# Design review: a minibinder for a DUF4440 domain-containing protein

The target was a bacterial DUF4440 domain-containing protein.

Target sequence: MNQSTEAAKIPMRFQEAWNTHDMDAFGRLFHPDATFVNRFGSYWRGVNQIVTGHTGIHATIYRDSTLENDAPDVDTIADNAAILHFWSRLSAGDAHPAGPHQIDTLILAVVTLREGEWRIQALENVTLTNPMTGAVRLRS

Starting binder: MKNKSVEELREAFREALELLKELAKKDKDENAEAFVDEVEDVLEEFADVKNSEAFGKFVEEILEEAGKYFSEEEVKEVLKLFY

The two are predicted to dock like this:
């Protein structure tokens, strides 16, 4: 089995868990000791904090949101580890107080194979911004 | 929450989140703290939101979700900030 092929599926699994708003499925994306930096700079350590940090927004402002993730750039760094970079588009809906809008981010994910399962070991999420103004912008 | 401006609701909500964060820290409840962190981060992006009914609904939903992480008594304490 090609290990980089399985690692490359992580962005699709992330999208599916987000779009179903299934926080149990979302948590299964991560190793128990994973780390997560969200697009605002909040830093969570361990799958419990990661899930807790997402459960509220999936119950409220993002309950009708969707993600569209691109196929990742995959950099294999060991038999059991890869670095993924992929673009992610979040579409917020009417549940959001600001109304419908989109946000593009570039996600870096370190994914590792442990006990037969590829999962996220570390994730950082960077909002695409205008470097002159700091304003959020979309790709293209 | 009725008859409050967006700015009045925002200020009360910030105070509510500060209180909840202090309670989570006192209890050493890192999951409750992560919940408050996420809401605070998202709230900063609402600085320009002008629709007070939409914002008030958001606040109500967040306080309801807070019941998963905080006791009924703790949530009631926080609710006093809005009345």
């Amino acid at each position: 089995m090609n290990q980089s092929t399985e690692a490359a599926k992580i962005p699709m699994r992330f999208q599916e868990a987000w779009n179903t708003h299934d926080m149990d499925a979302f948590g299964r994306l991560f190793h128990p000791d994973a780390t997560f930096v969200n697009r605002f700079g909040s830093y969570w350590r361990g799958v419990n904090q990661i899930v807790t940090g997402h459960t509220g927004i999936h119950a409220t402002i993002y309950r009708d949101s969707t993600l569209e993730n691109d196929a990742p750039d995959v950099d294999t760094i060991a038999d059991n580890a890869a670095i993924l970079h992929f673009w992610s588009r979040l579409s917020a809906g009417d549940a959001h107080p600001a109304g419908p809008h989109q946000i593009d981010t570039l996600i870096l994910a370190v994914v590792t194979l442990r006990e037969g399962e590829w999962r996220i070991q570390a994730l950082e999420n960077v909002t695409l911004t205008n470097p002159m103004t700091g304003a959020v912008r979309l790709r293209s | 929450m009725k008859n409050k401006s967006v700015e009045e609701l925002r200020e009360a909500f910030r105070e509510a989140l500060e209180l909840l964060k202090e309670l989570a820290k006192k209890d050493k409840d890192e999951n409750a703290e992560a919940f408050v962190d996420e809401v605070e981060d998202v709230l900063e992006e609402f600085a320009d939101v002008k629709n007070s009914e939409a914002f008030g609904k958001f606040v109500e939903e967040i306080l309801e979700e807070a019941g998963k992480y905080f006791s009924e008594e703790e949530v009631k304490e926080v609710l006093k900030l809005f009345y």

All structures and binding outcomes here were predicted by computation, and none was measured.

## Leucine in place of Asn31, valine in place of Ala34

On the binder's second helix, Asn31 lay against the target's Asn48 and Thr52, and Ala34 against its Gln49 and Thr52. The predicted change in binding was a large increase, making this variant the current lead.

Both kept those contacts, while Leu31 added the target's Gln49 and Val34 its Trp44. Extra hydrocarbon probably covered this patch better, though neither swap was tested alone.

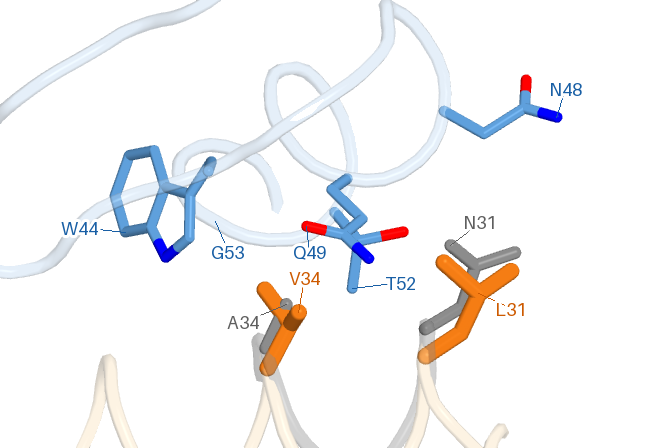
Leu31 and Val34 near the target's Trp44, Asn48, Gln49 and Thr52, with old side chains gray, new ones orange and target residues blue. Throughout, dashed lines are the polar contacts of just the one model drawn; the text goes by what most predictions agree on, which may be fewer bonds.

## Tyrosine in place of Phe35, valine in place of Glu45

On the same helix, Phe35 grazed the target's Thr52. Glu45 formed a salt bridge with the target's Arg39, rested on Phe40 and hydrogen-bonded to Tyr62 and His96. The computed verdict was that binding worsened, and the lead stood.

Tyr35 only brushed the target's Thr52 and Gly56. Val45, unable to pair with a charge, held no steady contact. Either swap could have contributed.

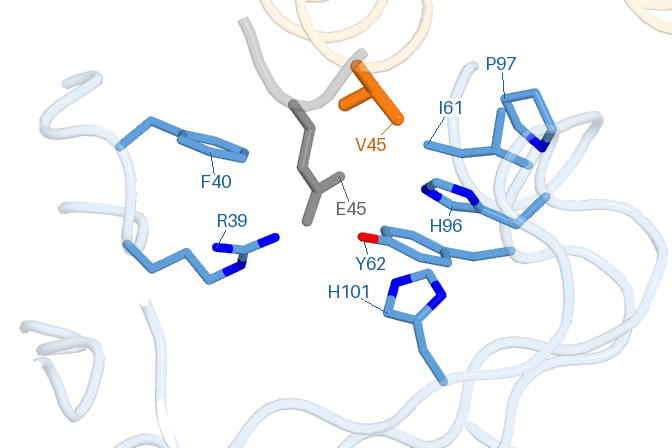
Valine in place of Glu45, near the target's Arg39, Phe40, Tyr62 and His96.

## Tryptophan in place of Tyr69, leucine in place of Phe82

Tyr69, on the binder's third helix, leaned on the target's Thr52, while Phe82, on the fourth, had no lasting contact. With these swaps, the binder was predicted to bind more tightly, and it became the current lead.

Trp69 stayed on the target's Thr52, and Leu82 remained off the interface. The broader ring may have covered the threonine better, but the binder's Glu38 also changed partners, so the cause was uncertain.

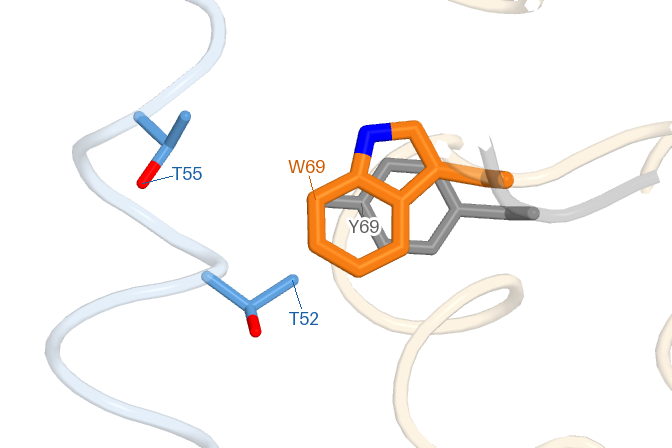
Tryptophan in place of Tyr69, beside the target's Thr52 and Thr55.

## Histidine in place of Val49, glutamine in place of Glu61

Val49, in a binder loop, sat against the target's Pro97 and Ala98. Glu61, on the third helix, touched the target's Thr60 and paired with its Arg63. Modelled affinity fell sharply in this round, and both swaps were dropped.

His49 retained only the target's Ala98 and Gln61 only its Thr60, while the binder's Phe46 left the target's Ile61. Losing both nonpolar packing and a salt bridge plausibly explained the fall.

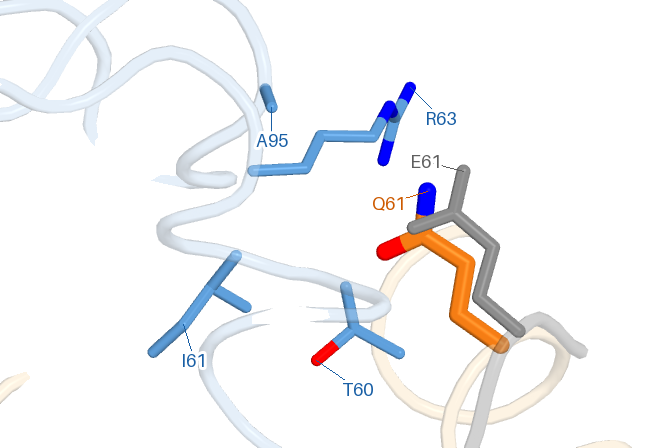
Glutamine in place of Glu61, near the target's Thr60 and Arg63.

## Tyrosine in place of Phe46

Phe46, on the second helix, nestled against the target's Ile61, His96 and Pro97. Once tyrosine was in the sequence, expected affinity was far lower, so the lead kept phenylalanine.

The variant could not be placed on the target with confidence, leaving no contacts to interpret. The added hydroxyl may have fitted poorly in this largely nonpolar site.

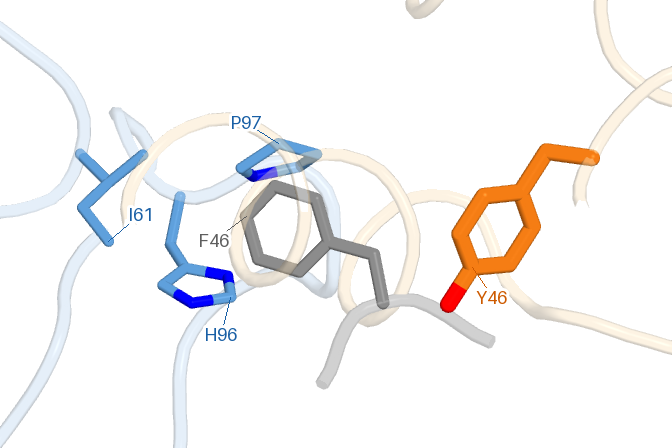
Tyrosine in place of Phe46, laid onto the earlier design's pose by the target's Ile61, His96 and Pro97.

## Alanine in place of Glu45, isoleucine in place of Val49

Glu45 engaged the target's Arg39 and Phe40, and Val49 its Pro97 and Ala98. Introduced into the current lead, the swaps produced a large predicted loss in binding and were set aside.

The binder shifted on the target. Ala45 merely skimmed the target's His96 and Pro97, Ile49 had no steady partner, and the binder's Phe46 lost the target's Ile61. Two neighboring anchors had apparently given way together.

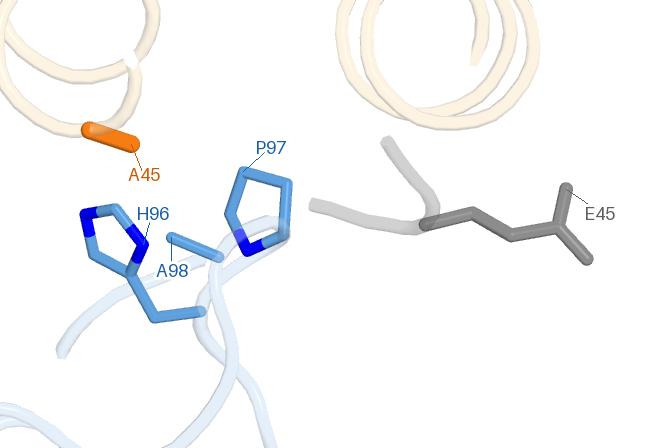
Alanine in place of Glu45 near the target's His96, Pro97 and Ala98, with the old binder laid onto the new pose.

## Glutamate in place of Asp37, tryptophan in place of Phe58

Asp37, on the second helix, had no stable target contact. Phe58, on the third, lay against the target's Ile61 and Pro97. The predicted change in binding was an increase, and both swaps entered the current lead.

Glu37 likewise found no steady partner, and Trp58 kept both contacts. More aromatic surface against two nonpolar residues was a likely reason, though the swaps were not separated.

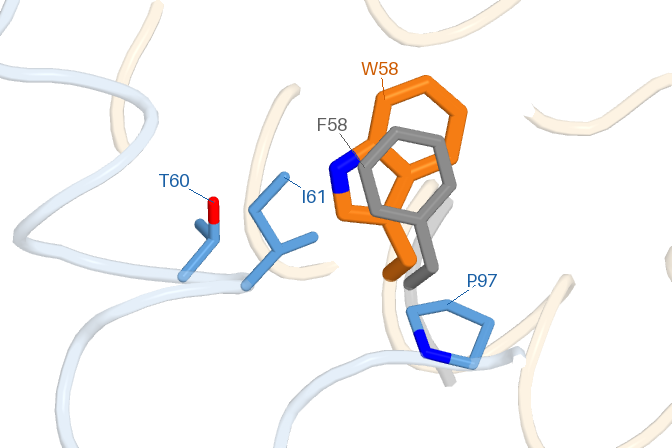
Tryptophan in place of Phe58, beside the target's Thr60, Ile61 and Pro97.

## Leucine in place of Glu30, arginine in place of Ala54

Glu30, on the second helix, just reached the target's Gln49, and Ala54, on the third, rested on its Pro97. The computed verdict was much worse binding, and neither swap was kept.

Leu30 remained marginal. Arg54 kept the target's Pro97, added Gly99 and formed a salt bridge with Asp94. These added contacts did not explain the loss.

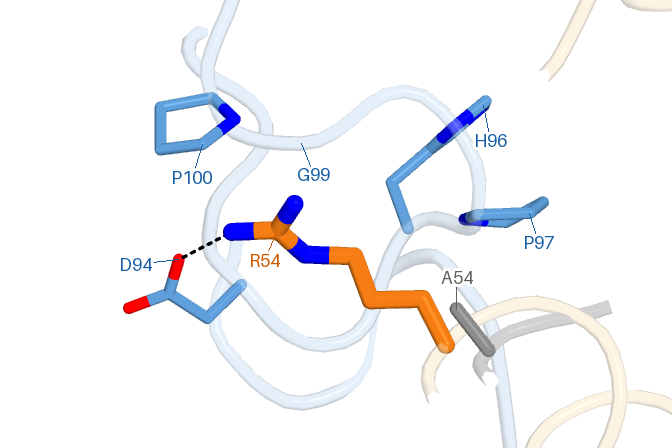
Arginine in place of Ala54, near the target's Asp94, Pro97 and Gly99.

## Glutamine in place of Glu38

Glu38, on the second helix, touched the target's Ile57. With glutamine, the binder was predicted to bind about as tightly, and the lead was unchanged.

Gln38 lay against the target's Gly53 instead. The negative charge seemed dispensable here, consistent with the absence of a salt bridge.

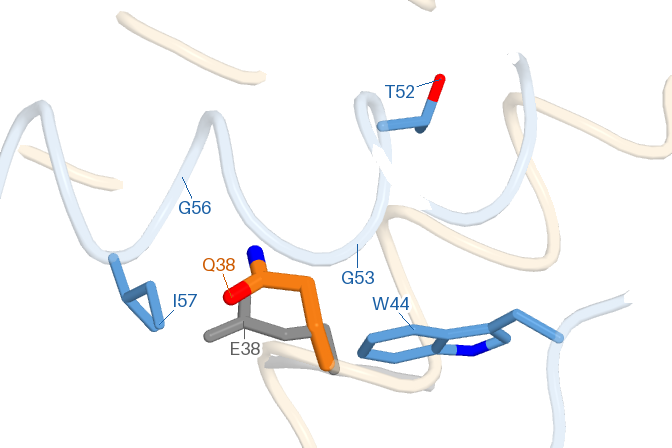
Glutamine in place of Glu38, near the target's Gly53 and Ile57.

## Glutamine in place of Trp58

Trp58 covered the target's Ile61 and Pro97. Modelled affinity dropped steeply with this swap, so tryptophan stayed.

Gln58 kept the target's Pro97 and hydrogen-bonded to the backbone of its Ala95, but lost Ile61. The binder's Ala54 also left the proline. New hydrogen bonding apparently could not replace a broad nonpolar ring.

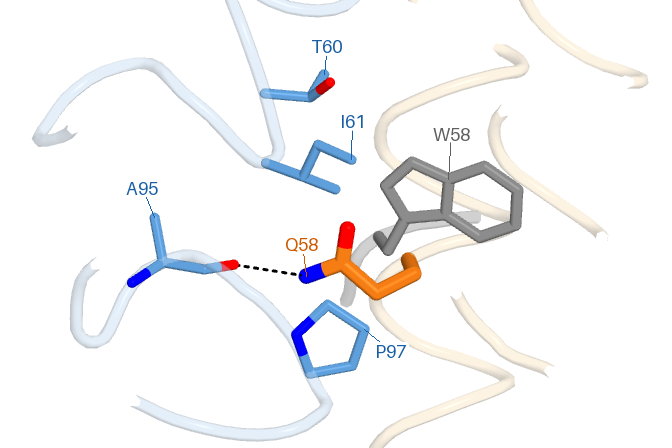
Glutamine in place of Trp58, near the target's Ile61, Ala95 and Pro97.

## Tyrosine in place of Phe35

Phe35 made only glancing contact with the target's Thr52. Once tyrosine alone was introduced, expected affinity was much lower, and the swap was discarded.

Tyr35 brushed the target's Thr52 and Gly56, which did little to explain so large a loss. Phenylalanine may have supported the binder's own packing.

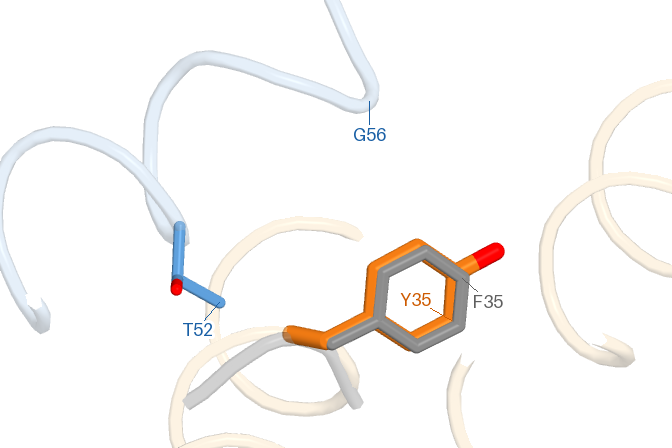
Tyrosine in place of Phe35, beside the target's Thr52 and Gly56.

## Methionine in place of Lys57, serine in place of Ile62

On the third helix, Lys57 sat near the target's similarly charged Arg63, and Ile62 grazed its Thr60. Introduced into the current lead, the pair produced a predicted loss in binding and went no further.

Neither new residue held a steady contact. The charge repulsion was gone, but the binder's Val49 lost the target's Ala98, and its Ala54 lost Pro97. A small polar serine may have loosened the helix packing behind those contacts.

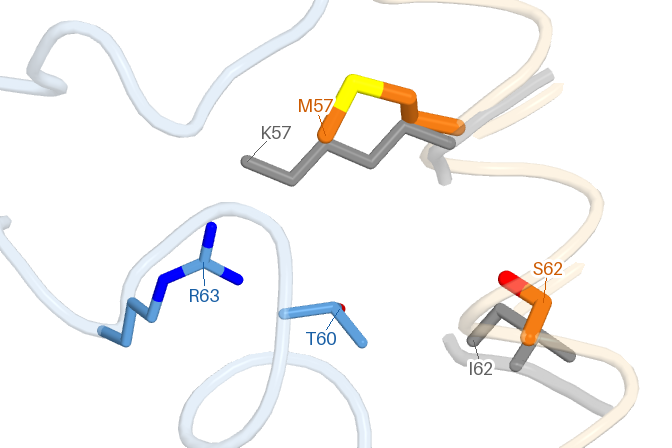
Methionine in place of Lys57 and serine in place of Ile62, near the target's Thr60 and Arg63.

## Aspartate in place of Val42

Val42, on the second helix, pressed against the target's Ile61. The predicted change in binding was an increase, and this variant became the current lead.

Asp42 only lightly touched the target's Phe40, Ile57 and Ile61, and the binder's Glu38 lost the target's Ile57. A charge beside nonpolar residues is usually costly, and the contacts did not account for the gain.

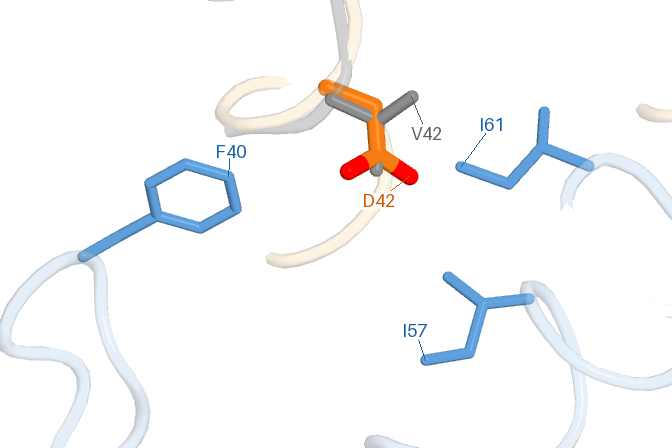
Aspartate in place of Val42, near the target's Phe40, Ile57 and Ile61.

## Glutamine in place of Glu38, asparagine in place of Asp41

Glu38 lay on the target's Gly53. Asp41, a turn further along, rested on the target's Phe40 and hydrogen-bonded to its Ser42. The computed verdict was roughly steady binding, so the lead stood.

Gln38 hydrogen-bonded to the target's Asn38 and touched its Ile57, while Asn41 preserved both contacts. Neutral amides seemed adequate substitutes for these acids.

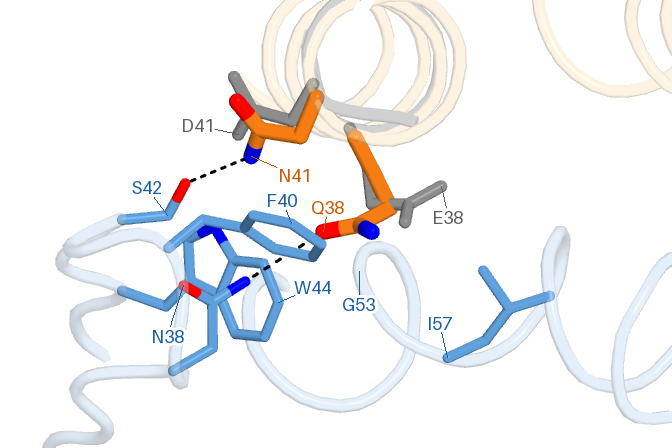
Gln38 and Asn41 in the binder, near the target's Asn38, Phe40, Ser42 and Ile57.

## Asparagine in place of Glu45, tyrosine in place of Phe46

Glu45 paired with the target's Arg39 and touched its Phe40, while Phe46 met its Ile61, His96 and Pro97. With both swaps, the binder was predicted to bind less tightly, and neither was carried forward.

Asn45 kept only the target's Phe40. Tyr46 hydrogen-bonded to the target's Arg39 and retained His96, but left Ile61 and Pro97. That bond probably could not repay the lost salt bridge and packing.

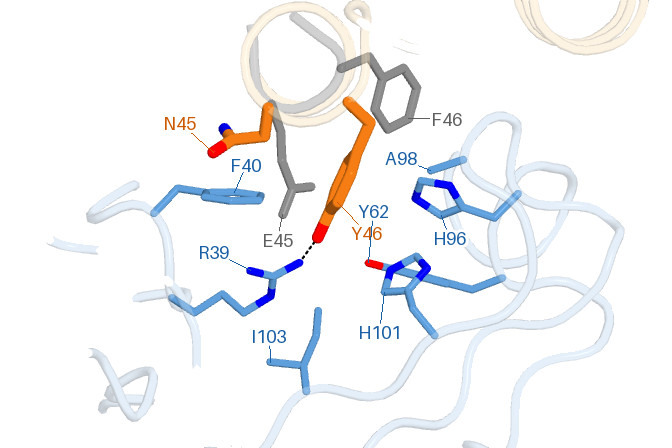
Asn45 and Tyr46 in the binder, near the target's Arg39, Phe40 and His96.

## Threonine in place of Phe35

Phe35 skimmed the target's Thr52 and Gly56. Modelled affinity fell in this round, and phenylalanine stayed.

Thr35 kept only a faint contact with the target's Thr52. Since both a larger and a smaller hydroxyl-bearing residue had fared worse, the position seemed to prefer a wholly nonpolar ring, perhaps for the binder's own fold.

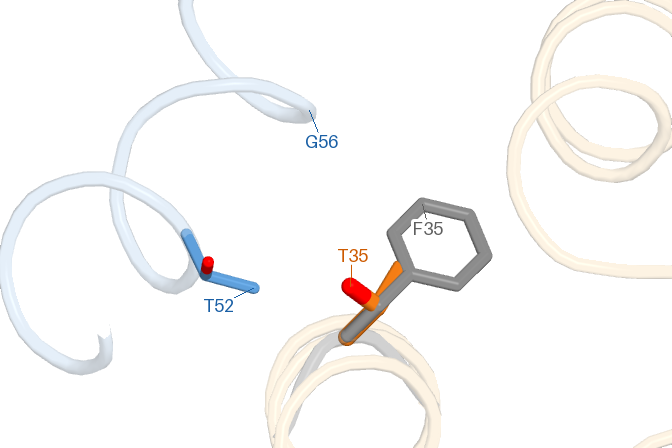
Threonine in place of Phe35, beside the target's Thr52 and Gly56.

## Asparagine in place of Asp41

Asp41 touched the target's Phe40 and hydrogen-bonded to its Ser42. Once asparagine was in the sequence, expected affinity was essentially unchanged, and the lead kept aspartate.

Asn41 made the same two contacts, suggesting that a short hydrogen-bonding side chain sufficed, charged or not.

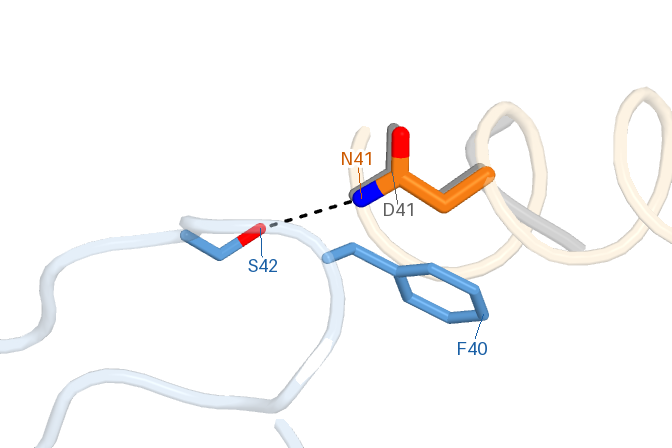
Asparagine in place of Asp41, beside the target's Phe40 and Ser42.

## The resulting design and the target's preferences

The best design carried Leu31, Val34, Glu37, Asp42, Trp58, Trp69 and Leu82. It was predicted to bind far better than the starting binder, through a confidently modelled interface.

Final binder: MKNKSVEELREAFREALELLKELAKKDKDELAEVFVEEVEDDLEEFADVKNSEAFGKWVEEILEEAGKWFSEEEVKEVLKLLY

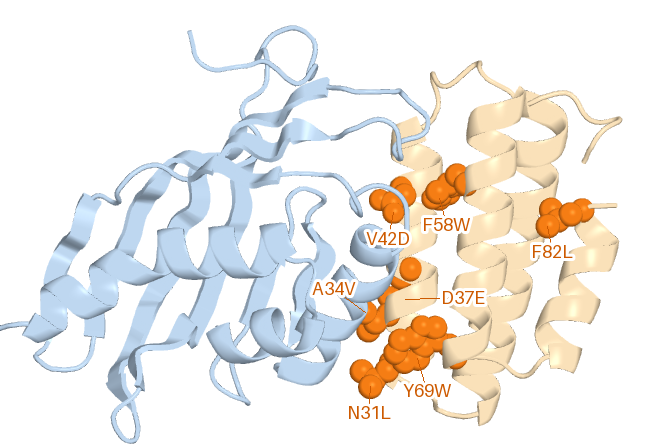
The whole final complex, with the target pale blue, the binder pale orange and side chains that differ from the start as orange spheres.

The predictions favored nonpolar cover on two patches of the target. The binder's Leu31, Val34 and Trp69 gathered around the target's Thr52, with Val34 also reaching Trp44. The binder's Phe46 and Trp58 spanned the target's Ile61 and Pro97, supported by a small Ala54 on Pro97 and by Val49 on Pro97 and Ala98.

They also favored glutamates at binder positions 45 and 61, facing the target's Arg39 and Arg63, although these were only ever replaced alongside other swaps. Binder positions 38 and 41 accepted either an acid or its amide. Aspartate was preferred to valine at 42, for no evident reason.

The clearest swaps to avoid, each predicted to weaken binding on its own, were tyrosine in place of Phe46, glutamine in place of Trp58, and tyrosine or threonine in place of Phe35. Overall, the predictions favored preserving aromatic packing and the existing salt bridges over trading them for new polar contacts.